# Redesigning a minibinder for a NifU family protein

Our target was a SUF system NifU family Fe-S cluster assembly protein from Chloroflexota.

Target sequence: MSDRPGSNREAQYGVVFDDLYRDLILDHYRNPRNKGGLEDAGVVVEGFNPSCGDEISVALRLDTPNGGGSVPEDARVQQIRFGGQGCSISQSSASMLTEETAGRPIADVRALSRAVQRMLTDDGFDLDSADVGDLEALSGVARFPVRIKCALLAWKVLDEAIKVVAGPDPAGGEADEEIQTRVTSA

Starting binder: SDEERLERIIESRARDLHKLDRKDRRRFRRLVRRYAQKKFRDNPEARERIRKRLERLRDIVERLDREEQ

Folding the sequences together gives this model.
């Protein structure tokens, strides 16, 4: 039950946005970006959602040749790809993830991951508080608890991949109790 | 075609968009523009046609605001 006139706005918002959001999701599902393996990946992480059986892998490489544990502050995700199998929500989330993170500095990628995860899990998240790009199409998933895990899966996998190559996020983050990740190459 | 579908979405939304605030109206236009930039990346003429339709939509909504006052 809504606790204010926002329920009228929410319905009207859906009338305006839902078709475009659905088109974006379906486009990423039917035409996935950056799906496949990555030769010479710096890390590969696999994630699994036991509730629905969805699997997502993320493979990425930074633009730094440094192997010694030191990652420059301005290091960028040079290339990123995803794999796995699952529902349209998990696949489109992973596709959007690779499109929005490729070429970006690690700090920006982490900020985006935090914003997307807050968008999916926090009631009343303000879509104008961060530029999440096409990922705002997934904002409607937050109304369906079962689908939230589908949308989060790729981002939890990404967080682990970045942690492996660049260390823990200074801003912190929480592991999802249900989503399981495993580093398969590093 | 993808352009015709997007144009139809834009053209059919004026009345409904008028019922939302200016922030939501800007978000809609930004989302359409971003989608068009990616979908028609190799077709600048299509992107320009979409941009012009978004401007027309904004003008229609602003006119509806004035008529309601």
């Amino acid at each position: 039950m809504s606790d204010r006139p926002g329920s009228n706005r929410e319905a009207q918002y859906g009338v305006v946005f839902d078709d475009l959001y659905r088109d974006l999701i379906l486009d990423h599902y039917r035409n996935p970006r950056n799906k496949g393996g990555l030769e010479d990946a710096g890390v590969v992480v696999e994630g699994f959602n036991p509730s629905c059986g969805d699997e997502i892998s993320v493979a990425l490489r930074l633009d730094t040749p440094n192997g010694g544990g030191s990652v420059p502050e301005d290091a960028r995700v040079q290339q990123i790809r995803f794999g796995g199998q699952g529902c349209s929500i998990s696949q489109s989330s992973a596709s959007m993830l690779t499109e929005e993170t490729a070429g970006r500095p690690i700090a920006d990628v982490r900020a985006l991951s935090r914003a997307v995860q807050r968008m999916l899990t926090d009631d009343g998240f303000d879509l104008d508080s961060a530029d999440v790009g096409d990922l705002e199409a997934l904002s409607g998933v937050a109304r369906f608890p079962v689908r939230i895990k589908c949308a989060l899966l790729a981002w939890k996998v990404l967080d682990e991949a970045i942690k492996v190559v660049a260390g823990p996020d200074p801003a912190g983050g929480e592991a999802d109790e249900e989503i399981q990740t495993r580093v398969t190459s590093a | 075609s993808d352009e015709e579908r997007l144009e139809r979405i834009i053209e059919s939304r004026a009345r409904d968009l008028h019922k939302l605030d200016r922030k939501d109206r800007r978000r809609f236009r930004r989302l359409v523009r971003r989608y068009a930039q990616k979908k028609f990346r190799d077709n600048p003429e299509a992107r320009e046609r979409i941009r012009k339709r978004l401007e027309r939509l904004r003008d229609i909504v602003e006119r509806l605001d004035r008529e309601e006052q």

Every structure and every change in binding described here was computed, and none was measured.

## R27G and Y35R

Under the first variant, R27G with Y35R, interaction with the target was predicted to be strongly disfavoured. Both swaps lay in the binder's second helix. Arg27 had rested against the target's Phe17, Leu127 and Glu136 and formed a salt bridge with its Asp128, while Tyr35 had leaned on the target's Leu24.

Glycine removes a side chain and tends to loosen a helix, and arginine replaces a ring with a flexible charge. No reliable complex emerged, and we could not separate the two effects. The starting design remained the incumbent, our best so far.

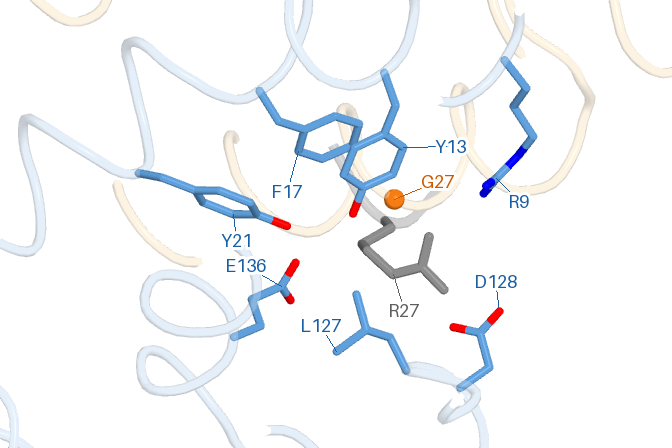
R27G laid onto the earlier pose near the target's Phe17, Leu127, Asp128 and Glu136, with the old side chain gray, the new one orange and target residues blue. Dashes in these pictures mark polar contacts in a single prediction; a bond that most other predictions lack is treated as absent in the text.

## R27Y and L31W

The R27Y and L31W variant was expected to lose much of its affinity. One helical turn from Arg27, the binder's Leu31 had nestled among the target's Leu20, Tyr21, Leu24 and Glu136. Tryptophan may have been too bulky there, and tyrosine lacked arginine's charge. With no trustworthy pose, either explanation remained possible.

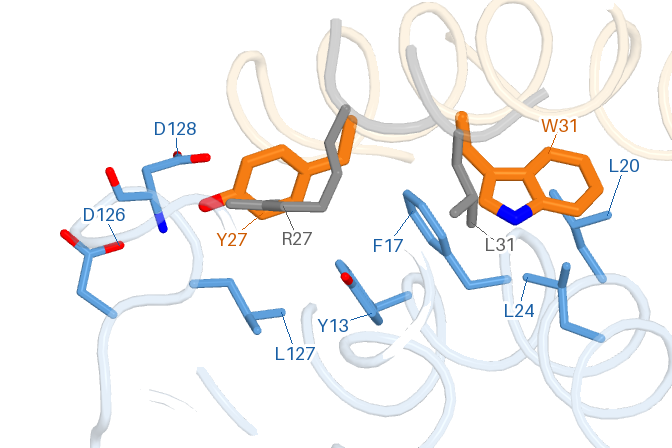
R27Y and L31W laid onto the earlier pose near the target's Phe17, Leu20, Leu24 and Asp128.

## R27L

With R27L alone, predicted affinity pointed sharply down. The binder again found no convincing placement, and now we could attribute that to one swap. Leucine is hydrophobic and comfortable in a helix, yet it was no substitute. I would infer that the site needed both parts of arginine: a long stem to lie against the target's Phe17 and Leu127, and a positive tip for the nearby acids.

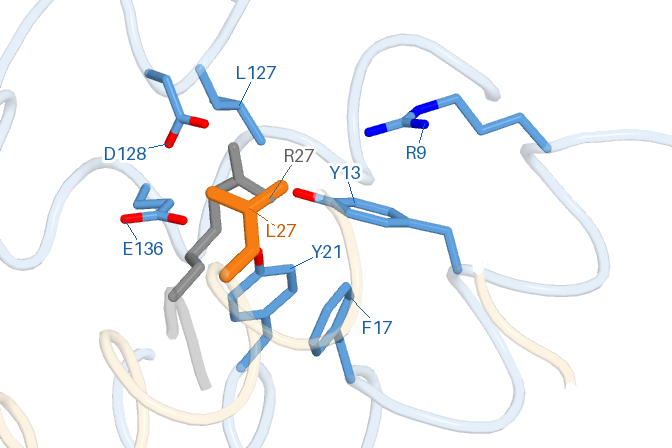
R27L among the target's Phe17, Leu127, Asp128 and Glu136.

## L17M and K39H

On a quick look, L17M with K39H seemed to hurt modelled binding badly. The binder's Leu17, in the first helix, had touched the target's Val16, and Lys39, in the second, had paired with the target's Asp27. Methionine is more flexible than leucine, and histidine is shorter than lysine and mostly neutral. The complex became too uncertain to say which mattered, so the incumbent stayed.

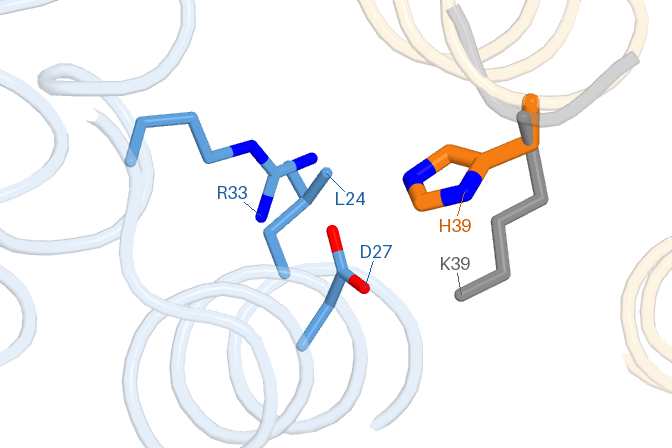
K39H near the target's Leu24, Asp27 and Arg33.

## K19E

Under K19E, the predicted interaction was essentially unaffected. At the end of the binder's first helix, glutamate lay against the target's Gln12 just as lysine had, suggesting that this contact cared little about charge. Elsewhere, the binder's Tyr35 picked up a hydrogen bond to the target's Asp23. We did not keep the swap.

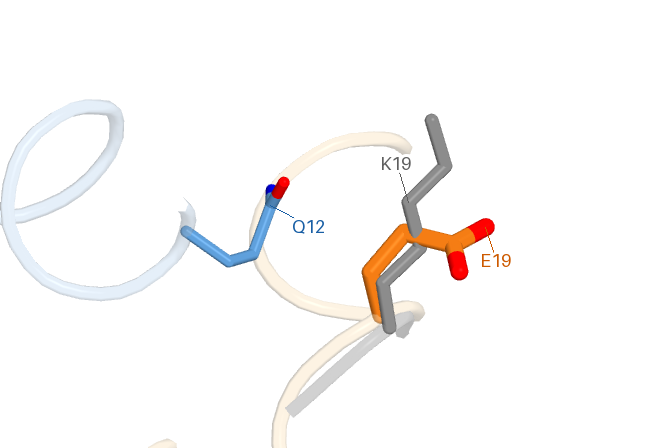
K19E beside the target's Gln12.

## R26A

The R26A variant was predicted to gain affinity, and it became the incumbent. Neither arginine nor alanine at this second-helix position made lasting contact with the target. Elsewhere, the binder's Arg5 moved away from the target's like-charged Arg22, Arg13 let go of the target's Val16, and Tyr35 gained its hydrogen bond to the target's Asp23.

That bond had also appeared with K19E, without benefit, so the contacts gave no clear explanation. Perhaps alanine steadied a helix crowded with positive charge.

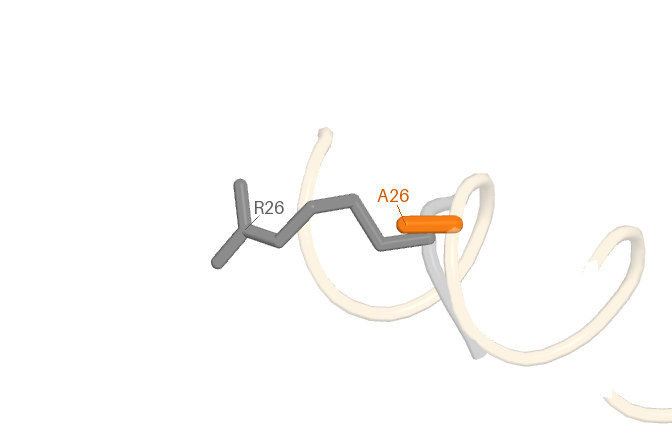
R26A, with no target residue close enough to be drawn.

## D16F and K38Y

For D16F with K38Y, computed affinity fell steeply. The binder's Asp16, in the first helix, had rested on the target's Val15. Lys38, in the second, had formed salt bridges with the target's Glu99, Glu100 and Asp134. Placing a neutral ring against that acidic cluster was a plausible cause, but no dependable pose remained, and phenylalanine could also have contributed.

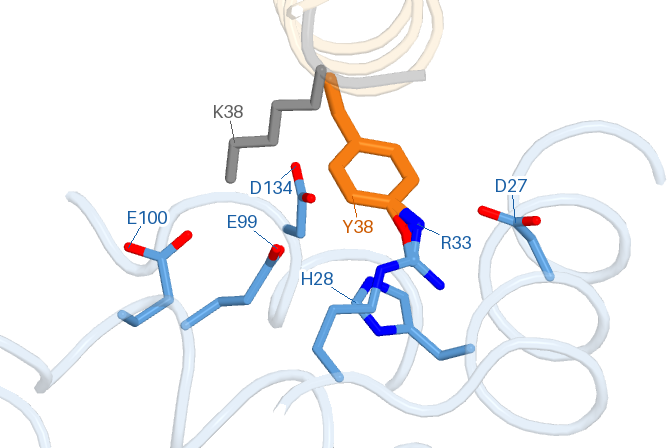
K38Y near the target's Glu99, Glu100 and Asp134.

## D24A

At first pass, D24A seemed to hurt predicted binding, and the incumbent stood. Near the start of the binder's second helix, alanine still touched the target's Tyr13 but lost aspartate's salt bridge to the target's Arg9. The binder's Lys23 also lost its bridge to the target's Asp128, and Asp16 and Lys19 slipped out of contact. Aspartate may therefore have helped seat this whole end of the binder.

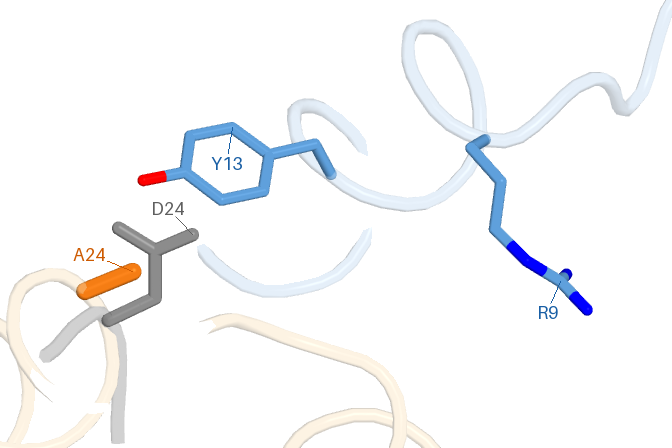
D24A beside the target's Arg9 and Tyr13.

## F28D

Under F28D, interaction was computed to be heavily disfavoured. The ring of Phe28, on the binder's second helix, had covered the target's Val16, Phe17 and Leu20, and with aspartate no credible complex formed. Burying a charge on such an oily patch means stripping away its water with no partner to compensate. That, together with the lost packing, probably explained the result.

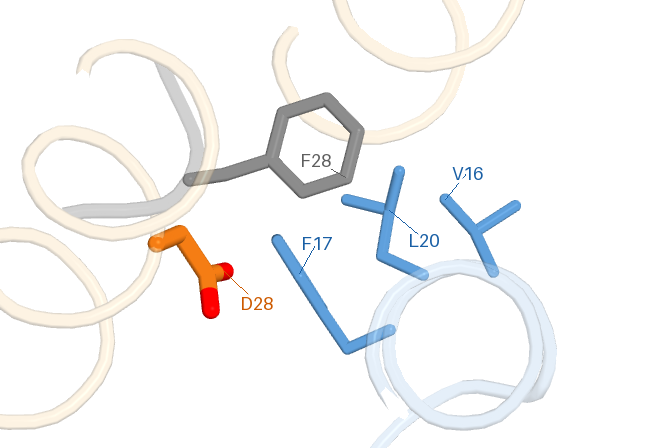
F28D facing the target's Val16, Phe17 and Leu20.

## Y35H

The Y35H variant was expected to gain affinity, and we carried it forward alongside R26A. Like tyrosine, the binder's histidine lay against the target's Leu24 and Asp27 and hydrogen-bonded to its Asp23. Nearby, the binder's Lys39 switched its salt bridge from the target's Asp27 to Asp23. The smaller polar ring may have suited this border between oily and acidic surface, although its own unchanged contacts did not explain the gain.

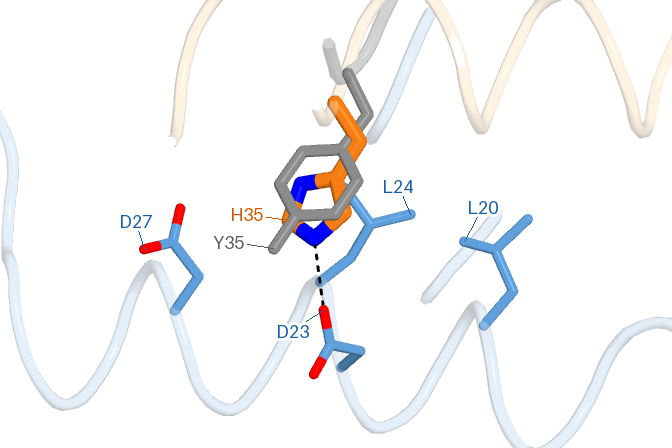
Y35H among the target's Leu20, Asp23, Leu24 and Asp27.

## R13A and K39L

With R13A and K39L, predicted affinity went up, and both swaps joined the incumbent. Notice that each gave up a salt bridge. Binder position 13, in the first helix, lost its link to the target's Asp19 and made no regular contact afterwards. Leu39 lost lysine's link to the target's Asp23 but still rested against its Asp27.

Meanwhile, the binder's Leu20 traded the target's Gln12 for Phe17. Exposed salt bridges often contribute little, and the binder may have settled better without these, but neither swap could take the credit alone.

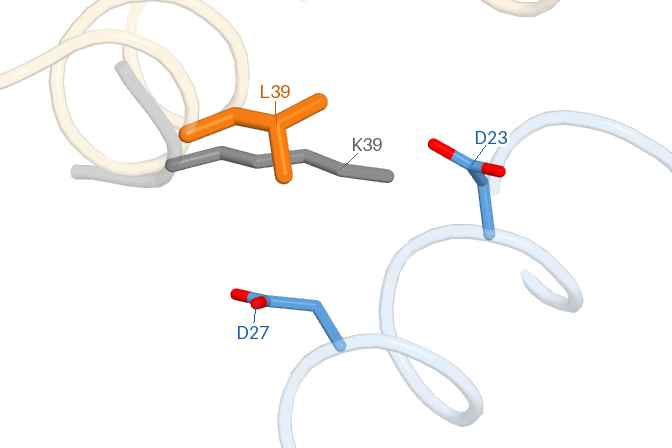
K39L beside the target's Asp23 and Asp27.

## D16R and R34A

A quick assessment of D16R with R34A suggested serious harm to modelled binding. Where the binder's Asp16 had only grazed the target's Val16, arginine lay against both Val15 and Val16. But on the second helix, Arg34 had formed a salt bridge with the target's Asp134, which alanine scarcely reached. The added packing did not rescue the pair, and we kept neither swap.

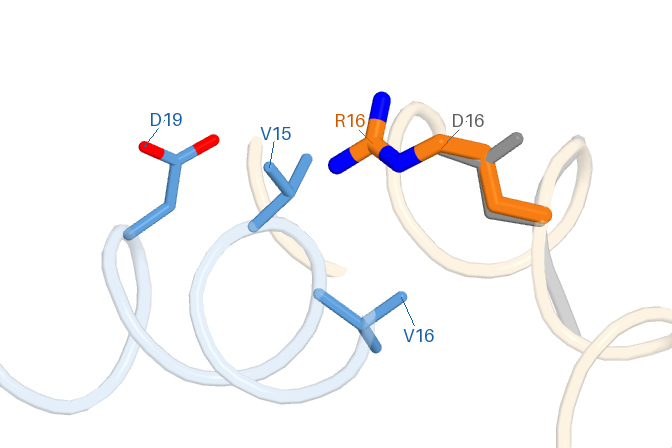
D16R near the target's Val15, Val16 and Asp19.

## R34H

Under R34H, the predicted interaction was strongly disfavoured, with no well-defined pose. Histidine has neither the reach nor the dependable charge that let the binder's Arg34 pair with the target's Asp134. This single swap suggested that the bridge mattered, and that R34A could have accounted for the previous loss.

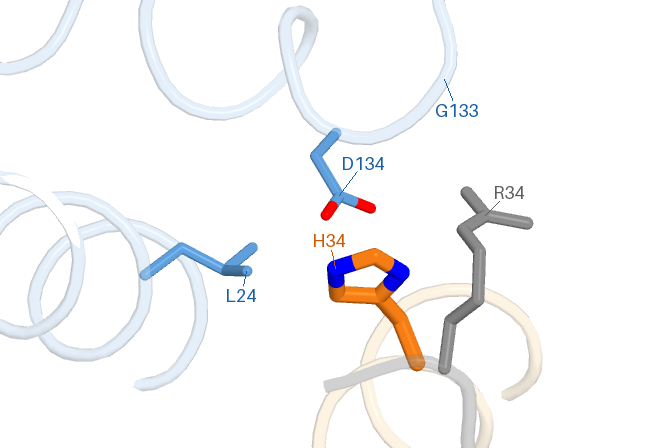
R34H laid onto the earlier pose near the target's Leu24, Gly133 and Asp134.

## D21N

The D21N variant was predicted to keep roughly the incumbent's affinity, and it was not adopted. Asp21, in the loop between the binder's first two helices, had paired with the target's Arg9. Neutral asparagine made no persistent contact, so this peripheral salt bridge was apparently dispensable.

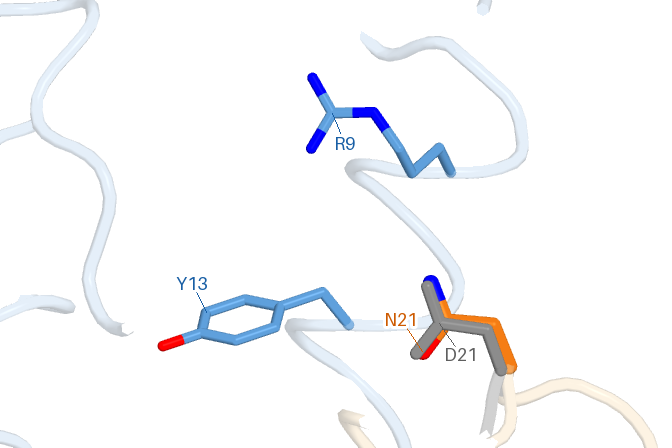
D21N near the target's Arg9 and Tyr13.

## R5W and D24Y

For R5W with D24Y, computed affinity dropped sharply. Arg5, early in the binder's first helix, had bridged to the target's Asp23, while the binder's Asp24 had sat against the target's Tyr13. Large rings might have broken the former pairing or crowded the latter site, but without a reliable complex we could not tell.

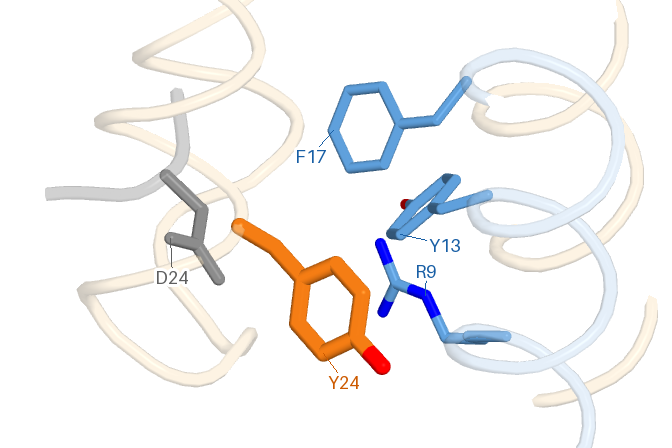
D24Y near the target's Arg9, Tyr13 and Phe17.

## What the target wanted

The best design carried R13A, R26A, Y35H and K39L. It had a confidently modelled interface and was predicted to bind far better than the starting design.

Final binder: SDEERLERIIESAARDLHKLDRKDRARFRRLVRRHAQKLFRDNPEARERIRKRLERLRDIVERLDREEQ

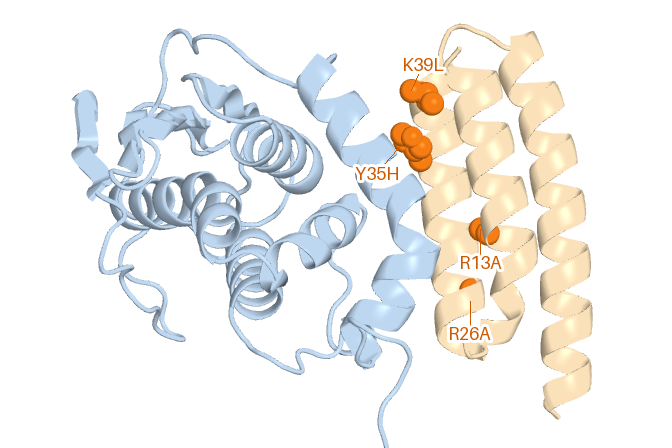
The final complex, with the target pale blue, the binder pale orange and the side chains changed from the start shown as orange spheres.

So what did the predictions favor? At the centre, they favored hydrophobic side chains: the binder's Leu20, Phe28 and Leu31 covered a patch formed by the target's Val16, Phe17, Leu20, Tyr21 and Leu24, supported by the binder's Ile9 and Val32. Of these, only Phe28 was swapped alone.

Around that centre, they favored long, positive side chains. In the final model, the binder's Arg27 paired with the target's Glu136 and hydrogen-bonded to its Tyr21, while Arg34 reached the target's Asp134. Lys38 met the target's Glu99 and Asp134, though it was never tested alone. Histidine was preferred to tyrosine at binder position 35, and aspartate to alanine at 24.

The swaps to avoid were those that put charge into the oily centre or replaced the binder's Arg27 or Arg34 with something shorter or neutral. The predictions were more forgiving at binder positions 13, 19, 21, 26 and 39, where the original charge could go without an overall cost.